We started from a nanobody that sat against the strands of the Yersinia flagellar protein FlhE, meeting them with all three CDR loops and part of its framework. Every structure here was computed, not measured, and every verdict on binding was a prediction drawn from scoring a modeled interface.

The target sequence: MLTCLSRRVLVGLFSIGILPLNAMASGSWVADDIGITQSVRGVAISAKPLQSPVALAQDNARIVSISWRYQLMSAAPDGLQVKLCTPTRCMPLEGGSGLSRGLAGEAAATQLTFIYFIAGKGRVNPPLQVINHQVIVNYR

The starting nanobody: EVQLVESGGGLVQPGRSLTLSCAASGFTFSISIMGWYRQAPGKQRELVAAIKNSRTHYADSVKGRFTISRDNAKNSIYLQMNSLRPEDTALYYCAAYINSENTLYWGQGTQVTVSS

In silico complex, binder last:
């Protein structure tokens, strides 16, 4: 959708020249996609990874925090555990939305994967259906 | 106002095919998640297929038999249903998820009945 133009590059020197600047401009990217469906307990399911829809200006940008949301079709089943992962580590997600620093320091250009797990054995009725999941990655 | 109008339902014999259509208006169609859901009597509404851009997702029970597609020029999605079975009998709903509103919108539904 929107690229934050002048503010990020921003750093348009006139306005920012009188404020302390971070070594890299603060920025963010947003991605969302269709979620998953899971009808059985005890089997983790990984969604397709999310990544920045645009190339980041700097390869060394690092995650500061992530605002996340996943929308369920029905009430969360008992035992639902959700985590958000880079290729190197995961953070658990509490509830259907939030803001976390659990992946701070990871590469901002990384892929992020939602992983869903329902504890226990047997089937889930109604099935877990994640209509949409989204990340907003704040980085520097 | 969001509107979703399904068509194409009907009575068909097992093994035959049917195509459902859904015309959408009132939102930015090209960036929304669109989907088909179905509800048989006495059962909960369940996902059949969803599409965002070129990405698709299908319920296990219909993989290989059903195909969802979209036409951004006509603001429409379609569901091609092949090899229909009696258990596919249901009221089929078009749905649109609008991310900026975090809201799922529904059509009125179109009945599909698969009977010998």
């Amino acid at each position: 959708m929107l690229t934050c133009l002048s503010r990020r590059v921003l750093v348009g020197l006139f306005s920012i020249g009188i404020l302390p600047l971070n070594a890299m401009a603060s920025g963010s990217w947003v991605a969302d996609d269709i979620g998953i469906t899971q009808s059985v307990r005890g089997v983790a399911i990984s969604a397709k990874p999310l990544q920045s829809p645009v190339a980041l200006a700097q390869d060394n940008a690092r995650i500061v925090s992530i605002s996340w949301r996943y929308q369920l079709m029905s009430a969360a089943p008992d035992g639902l555990q959700v985590k958000l992962c880079t290729p190197t580590r995961c953070m658990p997600l509490e509830g259907g939305s939030g803001l976390s620093r659990g992946l701070a320091g990871e590469a901002a250009a990384t892929q992020l994967t939602f992983i869903y797990f329902i504890a226990g054995k047997g089937r889930v009725n109604p099935p877990l259906q994640v209509i949409n999941h989204q990340v907003i990655v704040n980085y520097r | 106002e969001v509107q979703l109008v399904e068509s194409g339902g009907g009575l068909v014999q097992p093994g035959r095919s049917l195509t459902l259509s859904c015309a959408a208006s009132g939102f930015t169609f090209s960036i929304s998640i669109m989907g088909w859901y179905r509800q048989a009597p006495g059962k909960q509404r369940e996902l059949v297929a969803a599409i965002k851009n070129s990405r698709t997702h299908y319920a296990d029970s219909v993989k290989g038999r059903f195909t969802i597609s979209r036409d951004n020029a006509k603001n429409s999605i379609y569901l091609q249903m092949n090899s229909l079975r009696p258990e596919d009998t249901a009221l089929y709903y078009c749905a649109a998820y609008i991310n900026s509103e975090n809201t799922l919108y529904w059509g009125q539904g179109t009945q599909v009945t698969v009977s010998s």

We numbered each chain sequentially, without an antibody scheme. In CDR2, Ala50, Lys52 and His57 gathered around target Ile34, while Lys52 and Arg55 formed salt bridges with target Asp32 and Asp33, respectively. CDR3 reached target Arg69, Ile131 and Asn132, and the framework covered target Met73 and Gln129.

The first mutant changed histidine 57 to asparagine in CDR2 and tyrosine 97 to threonine in CDR3, and predicted affinity rose. His57 had rested on target Ile34 and Ile36 and hydrogen-bonded to Thr37. Asn57 gave up Ile34, kept the others and added a bond to the target backbone at Gly35. Where Tyr97 had leaned on target Ile131 and Asn132, Thr97 hydrogen-bonded to Asn132. Either smaller polar side chain may have helped, and both went into the running best.

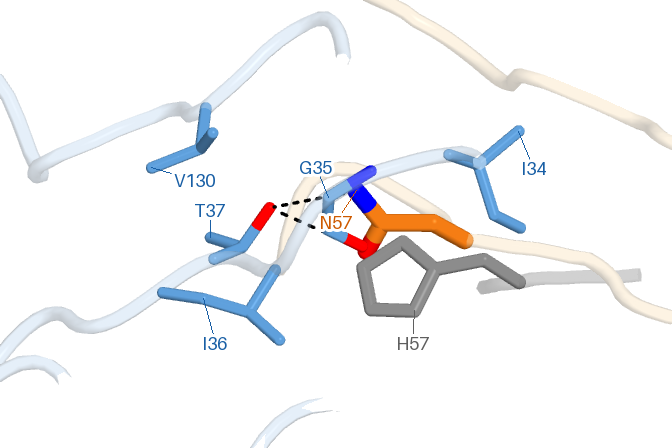
Histidine 57 to asparagine beside target Ile34 through Thr37, with the old side chain gray, the new one orange and the target blue. Here and below, any dashes link polar atoms that lie close in one sampled model; only those that persist from model to model count as bonds in the text.

Next came isoleucine 51 to leucine, asparagine 57 to threonine and asparagine 102 to tryptophan, giving a far poorer predicted binder. In CDR3, Trp102 spread beyond target Arg69 to Tyr70 and Asn132 through Gln134, while position 51 in CDR2 stayed marginal. Thr57 touched only target Ile34, and binder Lys52 and Asp60 lost hydrogen bonds to target Asp32 and Ser39. The broader CDR3 contact apparently could not repay those losses.

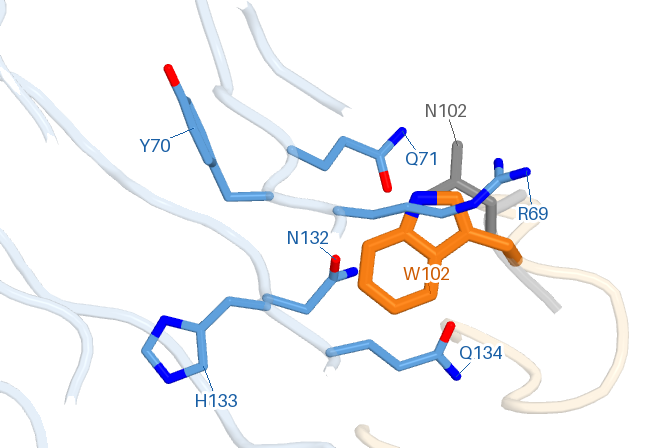
Asparagine 102 to tryptophan, with target Arg69 through Gln71 and Asn132 through Gln134.

With asparagine 57 to phenylalanine alone, predicted affinity fell steeply. This mutant could not be placed reliably, so its contacts were unknown. A rigid ring may have fitted badly where asparagine had bonded to target Gly35 and Thr37.

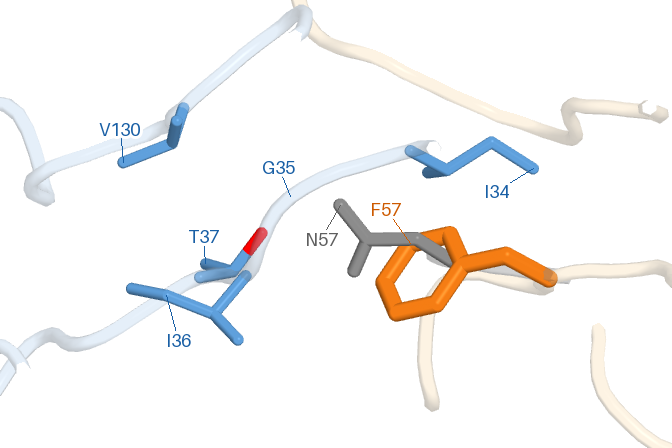
Asparagine 57 to phenylalanine, with target Ile34 through Thr37.

Swapping arginine 55 to tyrosine and alanine 59 to glycine, both in CDR2, was inferior by the score. Tyr55 still lay against target Lys48, but the salt bridge to Asp33 was gone. Position 59 only grazed target Gln129 either way. Losing the partner for Asp33 was a plausible cost, though glycine could also have loosened the backbone.

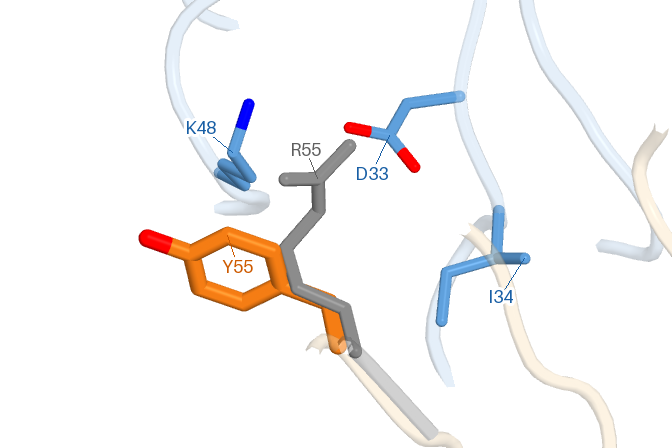
Arginine 55 to tyrosine, with target Asp33, Ile34 and Lys48.

Threonine 28 to alanine, asparagine 57 to methionine and asparagine 102 to glycine together made a better predicted binder. Met57 traded asparagine's hydrogen bonds for contact with target Ile34, Gly35, Ile36 and Ile131, a greasy patch that probably suited a flexible nonpolar chain. Position 28 in CDR1 had no lasting contact before or after, Gly102 largely let go of target Arg69, and binder Ala50 slipped off Ile34. No swap could be credited alone, and all three entered the running best.

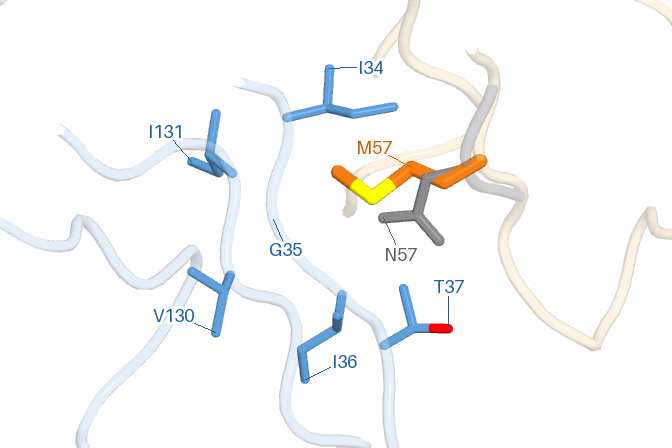
Asparagine 57 to methionine, with target Ile34 through Thr37 and Ile131.

A mutant carrying isoleucine 51 to asparagine, arginine 55 to leucine and asparagine 99 to tyrosine was far inferior by the score. Leu55 touched target Asp33, Ile34 and Lys48 but could not replace the salt bridge, perhaps leaving a charge poorly satisfied. Position 51, and position 99 in CDR3, stayed peripheral. Elsewhere, binder Met57 lost target Ile131, and binder Thr97 lost its bond to Asn132.

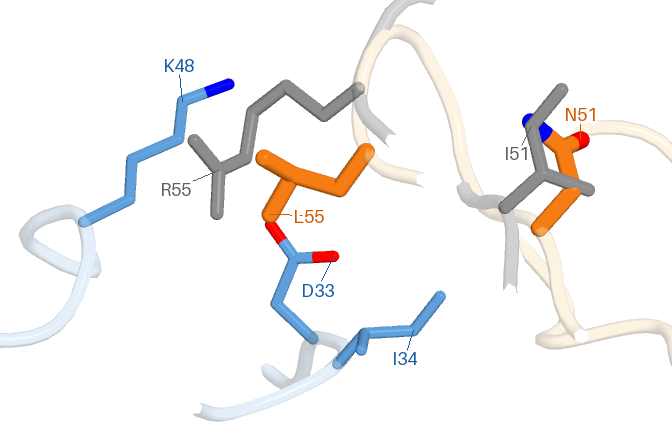
Arginine 55 to leucine and isoleucine 51 to asparagine, with target Asp33, Ile34 and Lys48.

After alanine 50 to glutamine, threonine 97 to valine and asparagine 99 to serine, predicted affinity fell. Positions 50 and 99 had hardly been engaged. Now Gln50 lay against target Ile34 and bonded to the Ile131 backbone, and Ser99 bonded to target Asp32 and Gln134. But Val97, lacking a hydroxyl, merely touched target Asn132, and binder Met57 left target Ile34 and Ile131 for Thr37. The new contacts may have displaced more valuable ones.

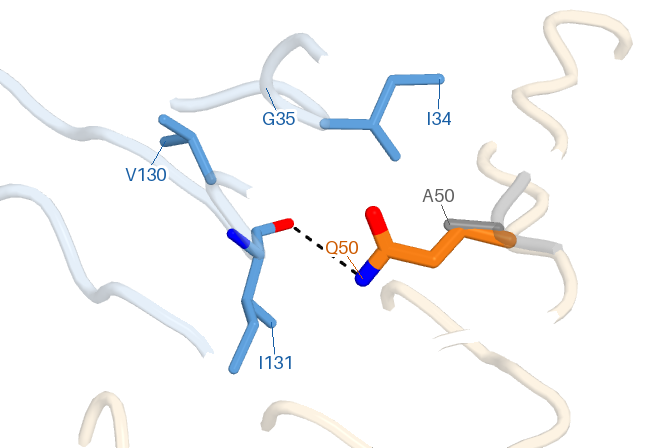
Alanine 50 to glutamine, with target Ile34, Gly35, Val130 and Ile131.

With the single swap of arginine 55 to asparagine, predicted affinity rose. Arginine had bridged to target Asp33 while holding its positive charge near target Lys48. Asn55 hydrogen-bonded to Asp33 and nestled against Ile34 and Lys48, and binder Ala50 regained Ile34. A neutral amide probably satisfied the acid without repelling the lysine. This became the running best.

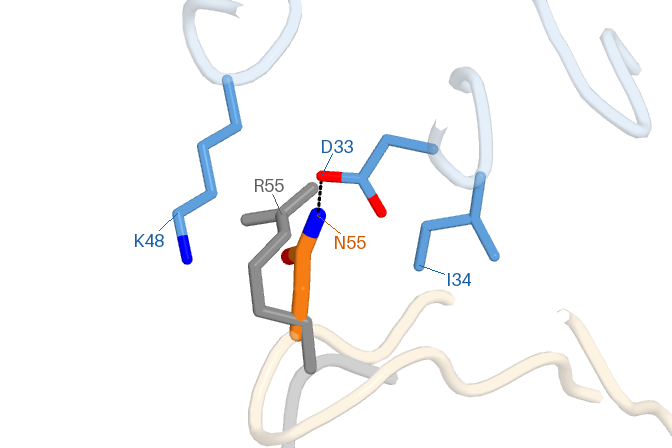
Arginine 55 to asparagine, with target Asp33, Ile34 and Lys48.

Changing alanine 59 to asparagine left predicted affinity about level. Both side chains only brushed target Gln129, and the running best kept alanine.

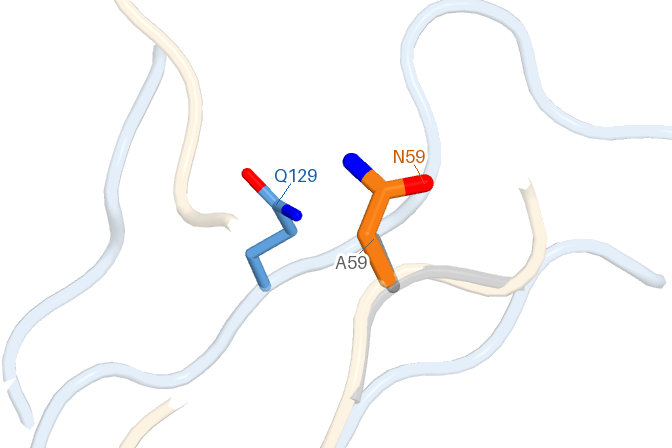
Alanine 59 to asparagine, with target Gln129.

Asparagine 55 to arginine, methionine 57 to histidine and glycine 102 to asparagine restored three starting residues and produced a far poorer predicted binder. Arg55 recovered its salt bridge, along with the like charge of target Lys48 nearby. His57 held target Ile34 and Thr37 in place of methionine's wider patch, and Asn102 returned to target Arg69. Binder Lys52, Tyr58 and Asp60 all lost hydrogen bonds, suggesting that the whole stretch sat less well.

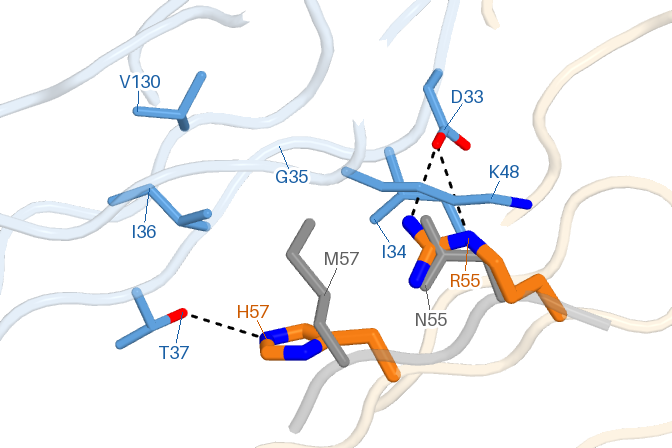
Methionine 57 to histidine and asparagine 55 to arginine, with target Asp33 through Thr37 and Lys48.

The pairing of isoleucine 51 to tyrosine with asparagine 99 to threonine was inferior by the score. Position 51 still only skimmed target Ile34. Thr99 exchanged a faint touch on target Arg69 for a hydrogen bond to Asp32, and binder Asn55 gained one to target Lys48. These contacts did not explain the decline.

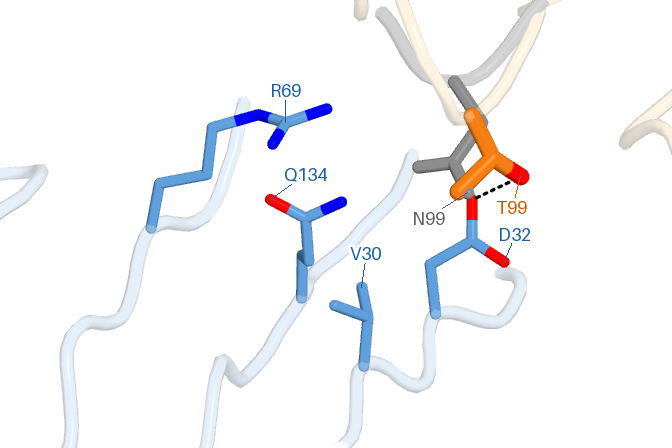
Asparagine 99 to threonine, with target Val30, Asp32, Arg69 and Gln134.

When isoleucine 33 to histidine, methionine 57 to tyrosine and asparagine 99 to histidine were combined, predicted affinity fell sharply. No trustworthy placement emerged. Ile33 in CDR1 and Met57 had both covered target Ile34, and polar rings may have disrupted that fit, but the blame could not be divided.

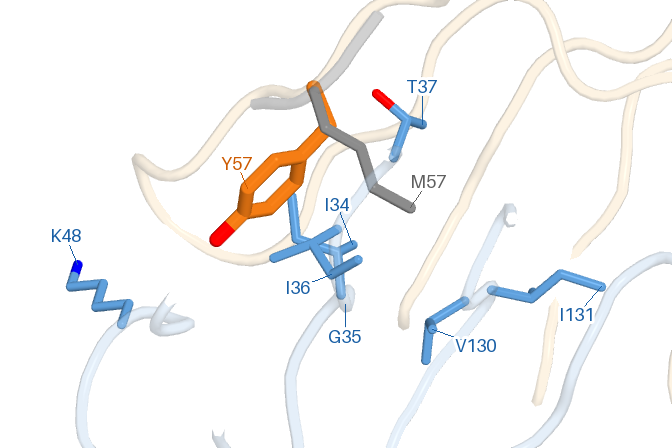
Methionine 57 to tyrosine, laid onto the earlier design's pose, with target Ile34 through Thr37 and Ile131.

Tyrosine 58 to leucine, in CDR2, with glycine 102 to aspartate gave a poorer predicted binder. Position 58 kept its backbone bond to target Thr37. Asp102 made a backbone bond to target Gln71, which glycine had scarcely reached, and binder Ser100 bonded to target Asp32. However, binder Met57 lost target Ile131 and binder Thr97 lost its bond to Asn132, which may have mattered more.

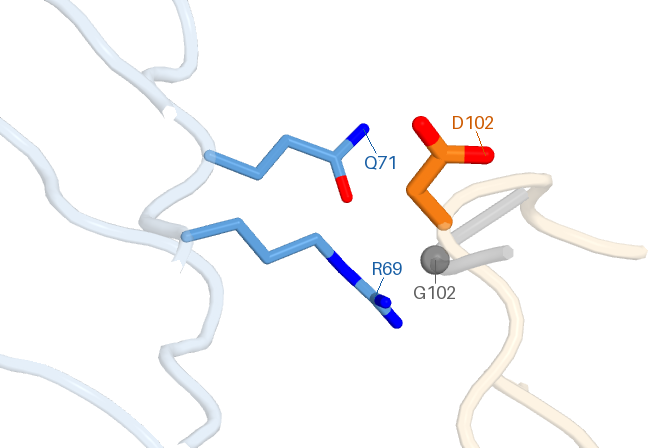
Glycine 102 to aspartate, with target Arg69 and Gln71.

The mutant with asparagine 55 to leucine and asparagine 99 to histidine proved far inferior by the score. Its position on the target was too uncertain to read contacts from. Leucine could not have kept the side-chain bond to target Asp33, although His99 might also have contributed.

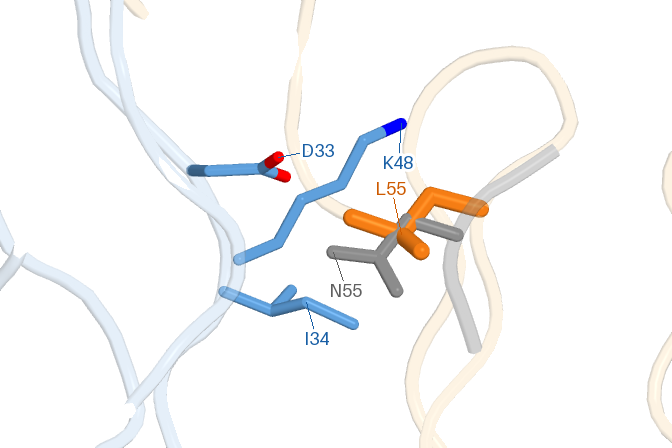
Asparagine 55 to leucine, with target Asp33, Ile34 and Lys48.

Swapping glutamate 101 to aspartate in CDR3 made essentially no difference to predicted affinity. Both acids hovered at the fringe of target Arg69, the new one near Gln71 too, and the swap was not kept.

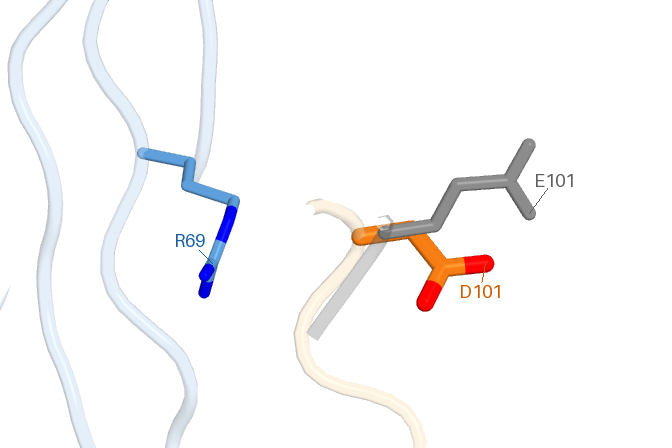
Glutamate 101 to aspartate, with target Arg69.

With lysine 52 to arginine and methionine 57 to leucine, predicted affinity fell. Arg52 preserved the salt bridge and backbone bond to target Asp32, though it no longer rested on Asp33. Leu57 met target Ile36 and Thr37 but missed Ile34, Gly35 and Ile131, and binder Thr97 lost its bond to target Asn132. Branched leucine may have lacked methionine's reach.

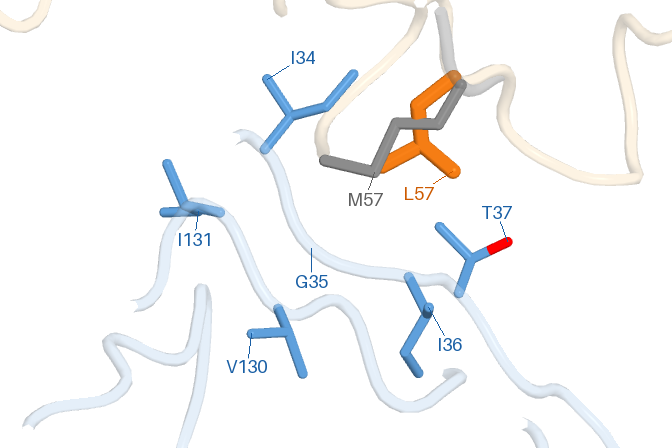
Methionine 57 to leucine, with target Ile34 through Thr37 and Ile131.

The best design overall was therefore the one that emerged from arginine 55 to asparagine. It carried Ala28, Asn55, Met57, Thr97 and Gly102, and it was a far better predicted binder than the start, with a confidently modeled interface.

Its sequence: EVQLVESGGGLVQPGRSLTLSCAASGFAFSISIMGWYRQAPGKQRELVAAIKNSNTMYADSVKGRFTISRDNAKNSIYLQMNSLRPEDTALYYCAATINSEGTLYWGQGTQVTVSS

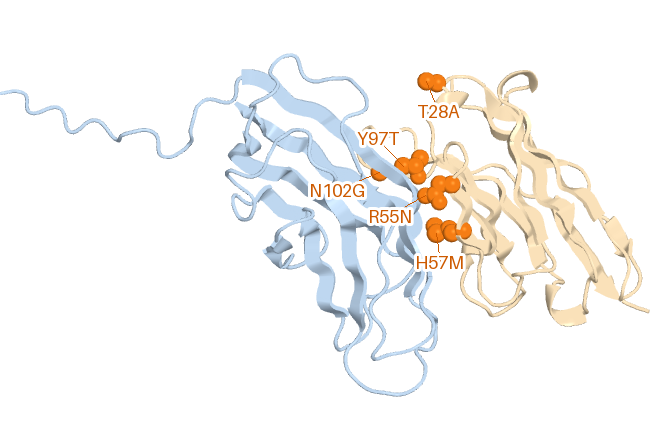
The final complex, with the target pale blue, the binder pale orange and side chains that differ from the start as orange spheres.

So what did FlhE want from a binder? The predictions favored a CDR2 seated along target Asp32 through Thr37. At binder position 57, that meant a long, flexible, nonpolar chain spanning target Ile34, Ile36 and Ile131. At 55, it meant a neutral hydrogen-bonding group between target Asp33 and Lys48, the only gain isolated by a single swap. Around these, the favored design paired a positive Lys52 with target Asp32 and a small polar Thr97 with target Asn132, while its Tyr58 backbone and Asp60 bonded to target Thr37 and Ser39. Its Ile33 and Ala50 covered target Ile34, its Leu104 met Ile131, and its framework held Met73 and Gln129.

The predictions disfavored rings or branched chains at 57 and arginine, leucine or tyrosine at 55, though much of that evidence came from combined swaps. Modest changes at 59 and 101 bought nothing, and extra contacts from 50, 99 or 102 did not pay when the central ones slipped.